# Mutations of a helical minibinder against a putative pre-16S rRNA nuclease

The target is a putative pre-16S rRNA nuclease from Candidatus Falkowbacteria, or possibly one domain of it.

Target sequence: MNYLGIDWGQSKIGFALGTSEMKISSPILILSYKNLSELAKSIQKLIDDEKIDELIIGQPKTLAGEENLHKNFEEFLNWIKQFGKLVHLEDERMSTKYAESMKKEFKGYKKVGDDDIAAAAILQSYFERL

The site comprises a strand (Ser26 to Leu29), the preceding loop (Glu21 to Ser25) and two flanks. One flank is charged, with Lys45, Asp49 and Glu50, while the other presents Tyr98, Met102, Glu105, Phe106 and Tyr109.

Starting binder: GLTKDMIEFLKFLQKGMEDIREYNRKYEPELSQDEIEDKVRAFHREATKEFKEKMLKKKEKELNQ

Predicted structure:
């Protein structure tokens, strides 16, 4: 089984790859966008090239009074289903250990990539529950 | 949790992928972003295959002890 981990944000989306055989998640890509339609070709190509079977999407933390964030995430969830892959939601709170480890190991490398590290942490948390 | 081998592998992957992006972005301006990411994912697939083979051999040694 081939998995795509997804860290949704309102202006950027991070991606990670992993397999059921190895159960190791790796950060792979960050895409910036103003509207989701801009990303359709890139996401379809990624799904096709990597033969993705399932999408593991992190549920964003909701701050008190942030109704627009919740609404925009629901819009994203409905939009991403067009690619015909099974969607599984993962609680971002369960992914903290992976994110902390990867940020520590990459600290001197670069600051860019927090979104794809977050996606990898989401997918790794899913693997640890299997 | 992540093992030492997994962390080293992930660091190797991230550096290799970024090096490919930086090189091609700088020296191959005619390549599209998709073409650059094709190269990045090809590297990712090959490196992952090699790591899988390494870890299978390591587990076989541990089972034979």
């Amino acid at each position: 089984m081939n998995y795509l981990g997804i860290d949704w944000g309102q202006s950027k989306i991070g991606f990670a790859l992993g397999t059921s055989e190895m159960k190791i998640s790796s950060p792979i890509l960050i895409l910036s966008y103003k509207n989701l339609s801009e990303l359709a070709k890139s996401i379809q190509k990624l799904i096709d090239d990597e033969k993705i079977d399932e999408l593991i999407i992190g549920q964003p933390k909701t701050l008190a009074g942030e109704e627009n964030l919740h609404k925009n995430f629901e819009e994203f969830l409905n939009w991403i289903k067009q690619f015909g892959k099974l969607v599984h939601l993962e609680d971002e709170r369960m992914s903290t250990k992976y994110a902390e480890s990867m940020k520590k190991e990459f600290k001197g490398y670069k600051k860019v990539g927090d979104d794809d590290i977050a996606a990898a942490a989401i997918l790794q948390s899913y693997f640890e529950r299997l | 949790g992540l093992t030492k081998d997994m962390i080293e592998f992930l660091k190797f992957l991230q550096k290799g992928m970024e090096d490919i992006r930086e090189y091609n972005r700088k020296y191959e301006p005619e390549l599209s972003q998709d073409e650059i990411e094709d190269k990045v994912r090809a590297f990712h697939r090959e490196a992952t295959k090699e790591f899988k083979e390494k870890m299978l051999k390591k587990k076989e040694k541990e089972l034979n002890q």

This 65-residue minibinder meets the site with two helices. Each mutant is compared with the parent sequence, meaning the best design so far. All structures are predictions, and every outcome is inferred from them without measurement.

## D34E

Asp34, in binder helix 2, lies against target Lys45. With glutamate here, the mutant scores level with the parent sequence and is not kept. The longer side chain forms a salt bridge to Lys45, which apparently adds little.

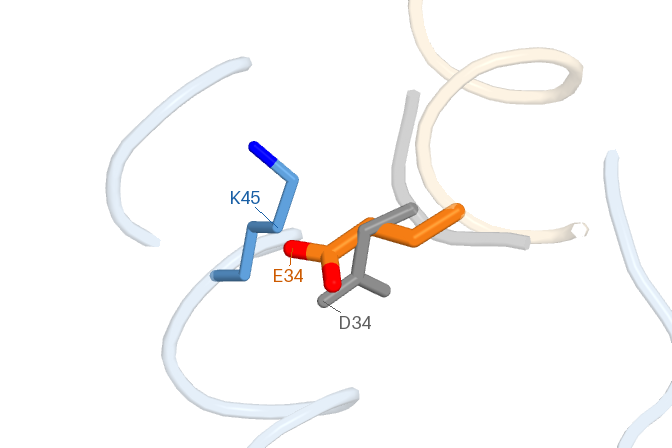
D34E beside target Lys45, with the old side chain gray, the new one orange and target residues blue. Dashes in these pictures mark polar contacts in a single prediction; the discussion ignores those that don't recur across predictions.

## K52Y

Lys52, further along helix 2, touches target Met22. Tyrosine leaves predicted binding about the same and is set aside. The ring reaches both Met22 and Ile24, but binder Met6 and Leu10 lose Ile24, so gains and losses may cancel.

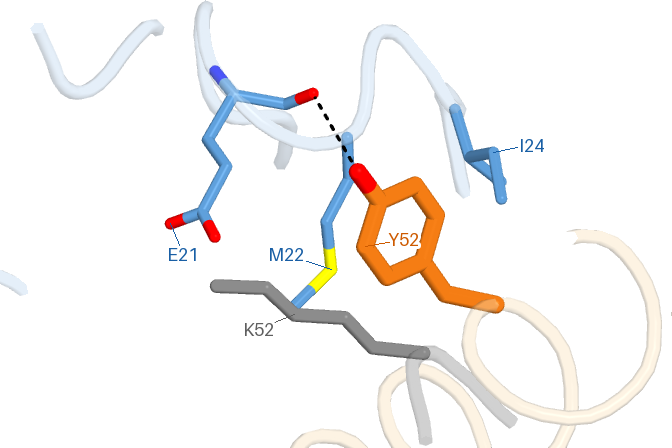
K52Y with target Glu21, Met22 and Ile24.

## Q14F

Gln14, in helix 1, rests on target Pro27 and Phe106. The phenylalanine mutant is predicted to bind worse. It keeps Phe106 but trades Pro27 for Lys110, while binder Met17 loses target Ile28, suggesting a looser hold on the strand.

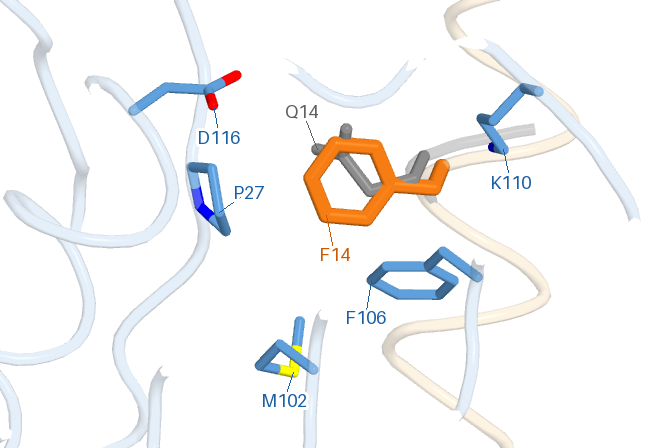
Q14F with target Pro27, Phe106 and Lys110.

## K15E

Lys15, in helix 1, contacts target Tyr109. After charge reversal the binder is predicted to bind more tightly, and K15E enters the parent sequence. Glu15 still touches Tyr109, and binder Lys11 loses its salt bridge to target Glu105, so the contacts do not explain the gain. Reduced repulsion from target Lys110 and Lys111 is one possibility.

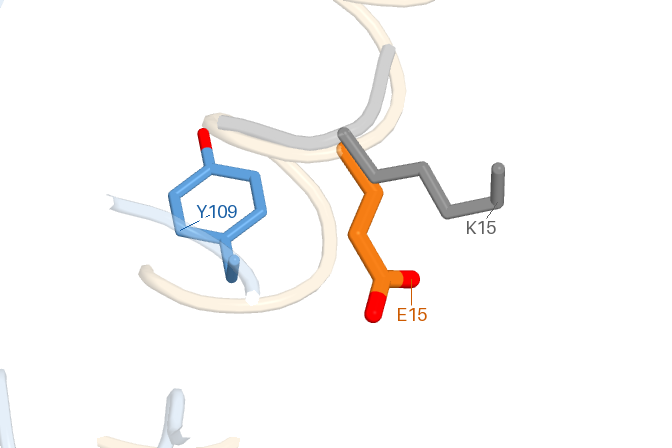
K15E beside target Tyr109.

## Q14R

In the new parent sequence, Gln14 touches target Pro27 and hydrogen-bonds to its backbone. Arginine scores below glutamine. It bonds instead to the backbone of target Val112 and pairs with Asp116, which seemingly fails to compensate for leaving the strand.

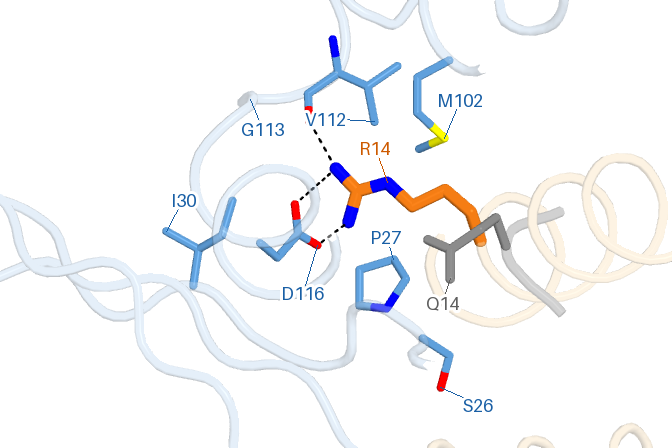
Q14R with target Pro27, Val112 and Asp116.

## E37T and R45L

In helix 2, Glu37 lies against target Leu29, and Arg45 forms a salt bridge with target Glu50. The double mutant scores far below the parent sequence. It cannot be placed reliably on the target, so its contacts are unknown. Losing the charge pair is a plausible cause, but neither mutation is tested alone.

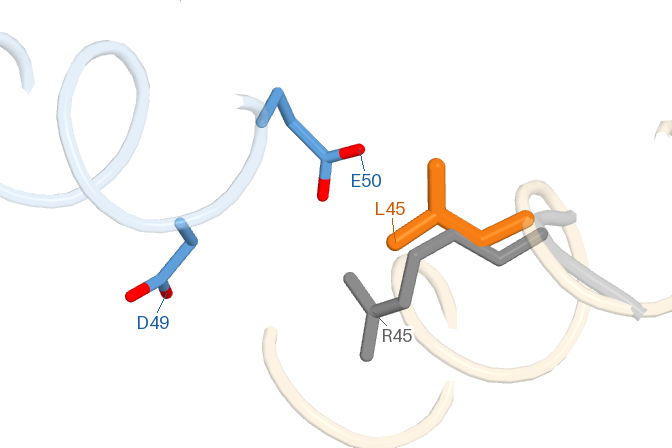
R45L, overlaid on the earlier design's pose, with target Asp49 and Glu50.

## L2M and D34R

Leu2, in the binder's N-terminal loop, contacts target Tyr98, while Asp34 now only grazes target Ser42. This mutant is predicted to bind much more weakly. Met2 retains Tyr98, and Arg34 lies against target Lys45. Like charges may repel there, although the methionine could also be responsible.

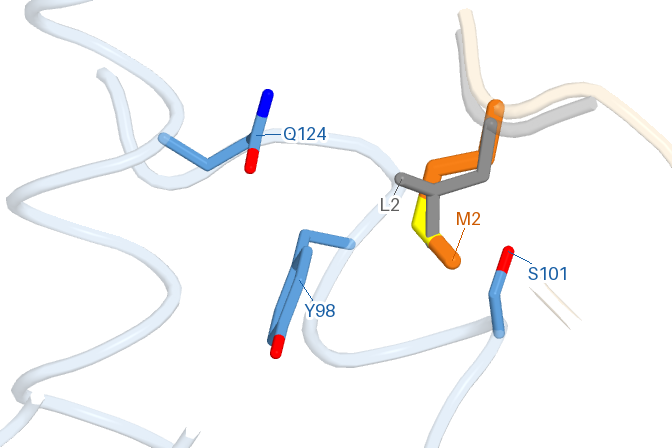
L2M with target Tyr98, Ser101 and Gln124.

## Q14A and K52H

Gln14 bonds to the backbone of target Pro27, and Lys52 touches target Met22 while pairing with Glu21. Replacing both makes no appreciable difference to predicted binding, and the parent sequence stands. Ala14 only brushes target Lys111 and Val112, and His52 keeps just Met22. A new hydrogen bond from binder Glu15 to target Tyr109 may offset the losses.

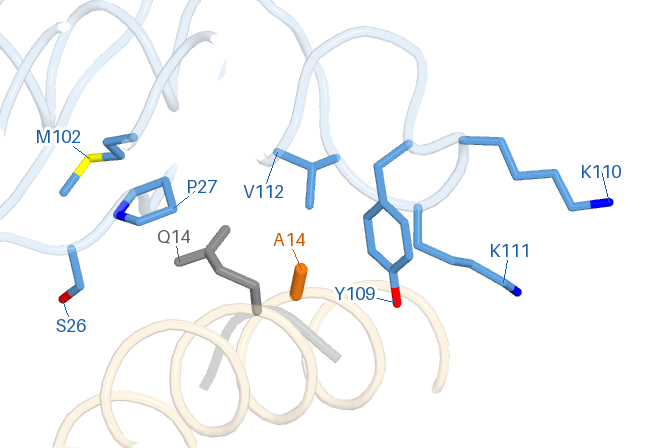
Q14A with target Pro27, Tyr109, Lys111 and Val112.

## K52Y in the K15E background

Tyrosine again replaces Lys52, which here engages target Glu21 and Met22. The mutant scores above the parent sequence and succeeds it. Tyr52 gives up the salt bridge and covers Met22 and Ile24, while binder Leu10 gains target Pro27. An aromatic ring plausibly suits this hydrophobic loop, but the same ring contacts brought no benefit earlier, so the gain appears to depend on context.

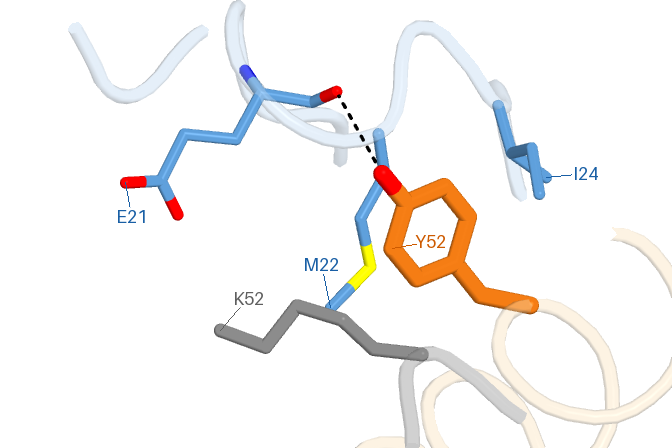
K52Y beside target Glu21, Met22 and Ile24.

## L13W

Leu13, in helix 1, sits on target Ser26 and Pro27. With tryptophan, the binder is predicted to bind more weakly. Trp13 hydrogen-bonds to the Pro27 backbone and touches Ile28, but binder Leu10 loses Pro27 and Leu2 loses target Ser101 and Met102. The bulky ring may displace the rest of the helix.

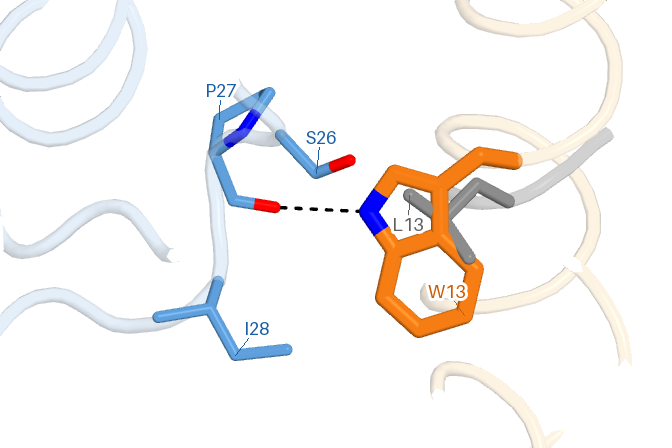
L13W with target Ser26, Pro27 and Ile28.

## Q14A

Gln14 now contacts target Pro27 and Ile117 and hydrogen-bonds to Lys110 and Asp116. Alanine, introduced alone, scores below the parent sequence. It reaches only target Val112, and binder Leu13 loses Pro27. The missing polar contacts probably matter here, whereas the earlier, neutral alanine mutant had histidine at position 52 and a parent with different Gln14 bonds.

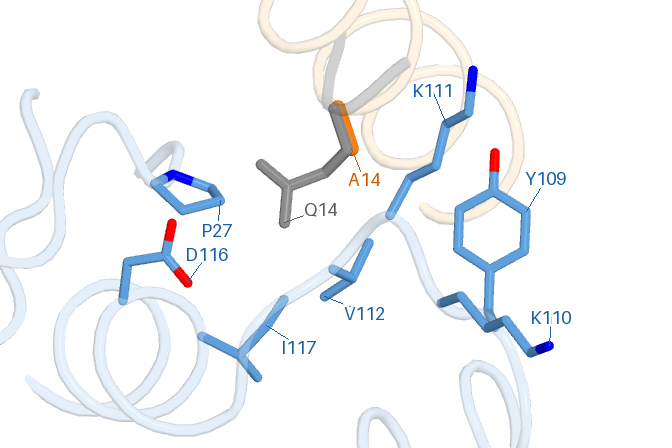
Q14A with target Pro27, Lys110, Val112, Asp116 and Ile117.

## L2Y

Leu2 nestles among target Tyr98, Ser101 and Met102. The tyrosine mutant is predicted to bind far worse. Tyr2 scarcely reaches Tyr98, binder Leu10 and Gln14 lose their packing against target Pro27, and binder His44 loses its bond to the target Ser26 backbone. A poorly accommodated ring may shift the whole binder.

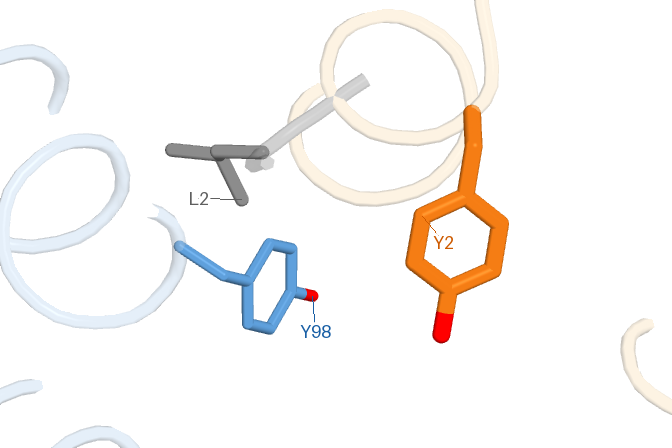
L2Y near target Tyr98, with the old binder overlaid on the new pose.

## M6D and D34E

Met6, in helix 1, touches target Tyr98, and Asp34 touches target Lys45. The double mutant is predicted to bind better, and both mutations are carried forward. Glu34 stays on Lys45, while binder Asp6, Leu2 and Leu10 all gain target Ile24. The earlier neutrality of D34E points toward M6D and this repacking, but the background has changed, so the credit is uncertain.

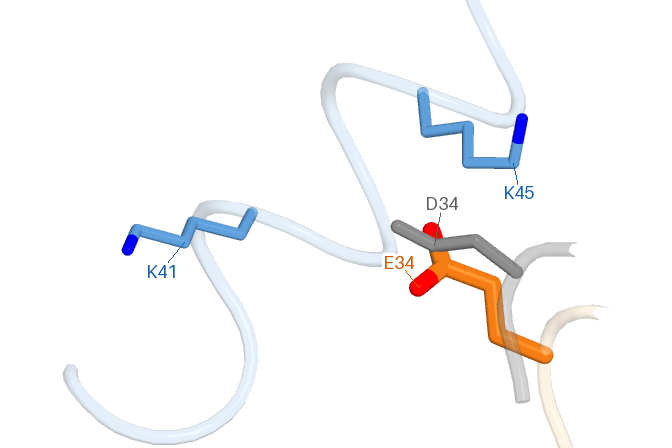
D34E with target Lys41 and Lys45.

## L2W and L10F

Leu2 contacts target Ile24, Tyr98 and Gln124, and Leu10, in helix 1, contacts target Ile24, Ser26 and Met102. Enlarging both gives a mutant that scores far below the parent sequence. On the target, Trp2 adds Met102, Ala120 and Ala121, and Phe10 adds Ser25 and Pro27, but both leave Ile24. Binder Gln14 also loses its bond to Pro27, suggesting that the extra bulk spoils the fit.

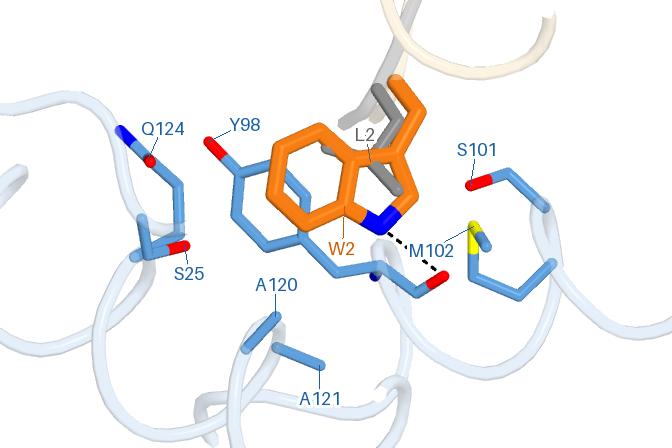
L2W with target Tyr98, Met102, Ala120, Ala121 and Gln124, the old binder overlaid on the new pose.

## L10A and Y52R

Leu10 spans target Ile24, Ser26 and Met102, while Tyr52 rests on target Glu21 and Met22. Much weaker binding is predicted for this mutant. Ala10 merely skims target Tyr98, Met102 and Phe106, and Arg52 retains only Met22. Lost hydrophobic packing at position 10 is a likely cause, though the arginine may contribute.

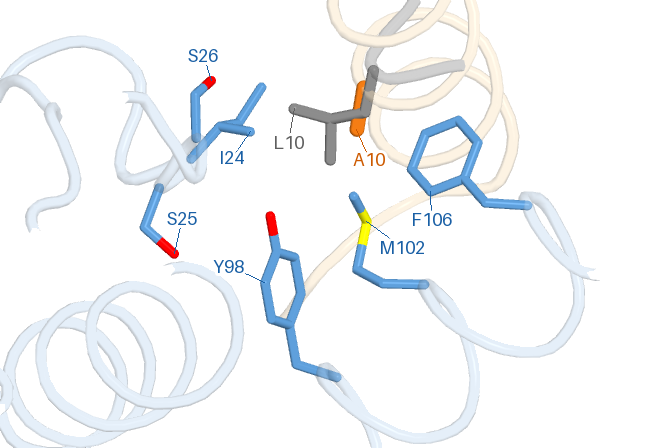
L10A with target Ile24, Ser26, Tyr98, Met102 and Phe106.

## H44S

His44, in helix 2, fits against target Leu17 and Ile28 and hydrogen-bonds to Ser26. The serine mutant scores far below the parent sequence. No dependable model of the complex emerges, but serine is presumably too short to supply both the packing and the bond.

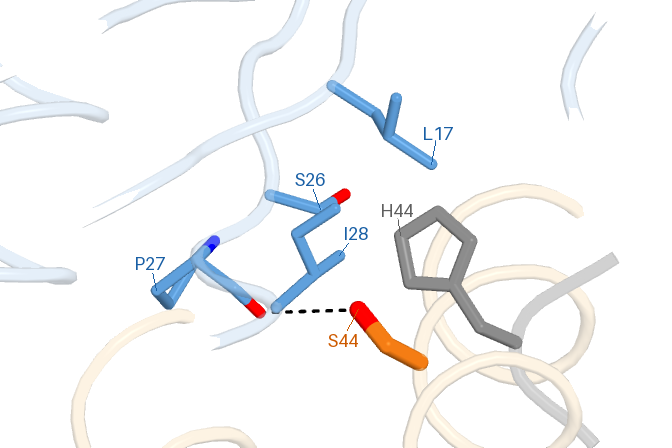
H44S with target Leu17, Ser26, Pro27 and Ile28.

## E15Q

Glu15 makes only marginal contact with target Tyr109. Glutamine scores about the same and is not adopted. Gln15 settles against Tyr109, and binder Lys11 regains its salt bridge to target Glu105. The benefit of K15E may therefore come from removing lysine more than from adding a negative charge.

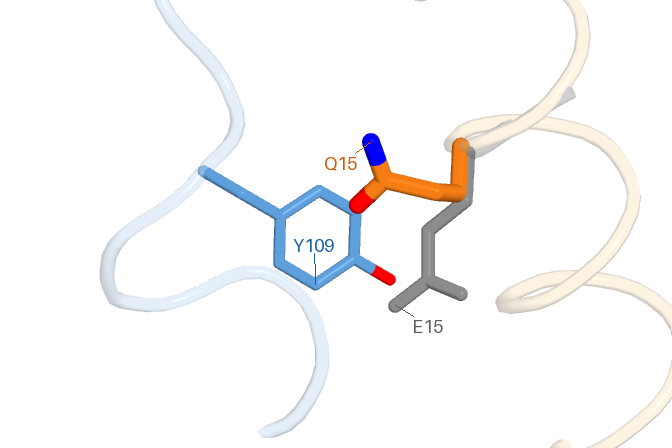
E15Q beside target Tyr109.

## The final design and the target's preferences

The best design carries M6D, K15E, D34E and K52Y. It scores far above the starting binder, and its interface is predicted with confidence.

Final sequence: GLTKDDIEFLKFLQEGMEDIREYNRKYEPELSQEEIEDKVRAFHREATKEFYEKMLKKKEKELNQ

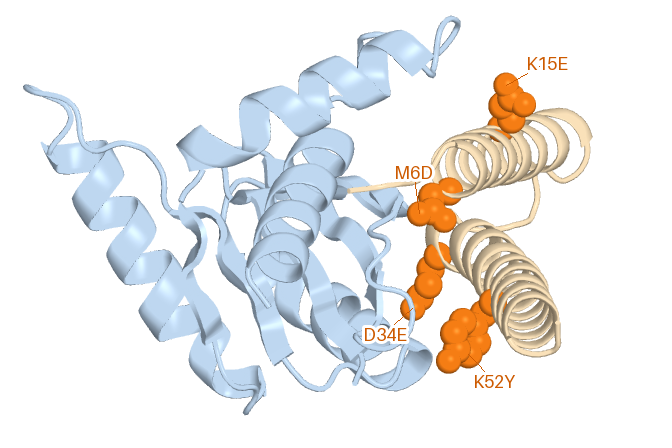
The final complex, with the target pale blue, the binder pale orange and side chains that differ from the start as orange spheres.

The predictions favor a binder that holds the target strand through both packing and hydrogen bonds. Binder His44, bonded to target Ser26, is the clearest case, and glutamine at position 14, beside target Pro27, is bettered by no replacement tried. Leucines at binder positions 2, 10 and 13 appear to provide hydrophobic side chains of suitable size, and tyrosine at 52 can help beside target Met22.

On the charged flank, the favored model pairs binder Arg41 and Arg45 with target Glu50 and keeps an acidic residue at 34 near target Lys45. The predictions also prefer glutamate or glutamine to lysine at 15, and support Asp6, at least alongside Glu34. They disfavor aromatic residues at 2, 13 and 14, arginine at 14 and serine at 44. On the less direct evidence of double mutants, they also argue against resizing Leu10, placing a positive charge at 34, or replacing Glu37 and Arg45 together.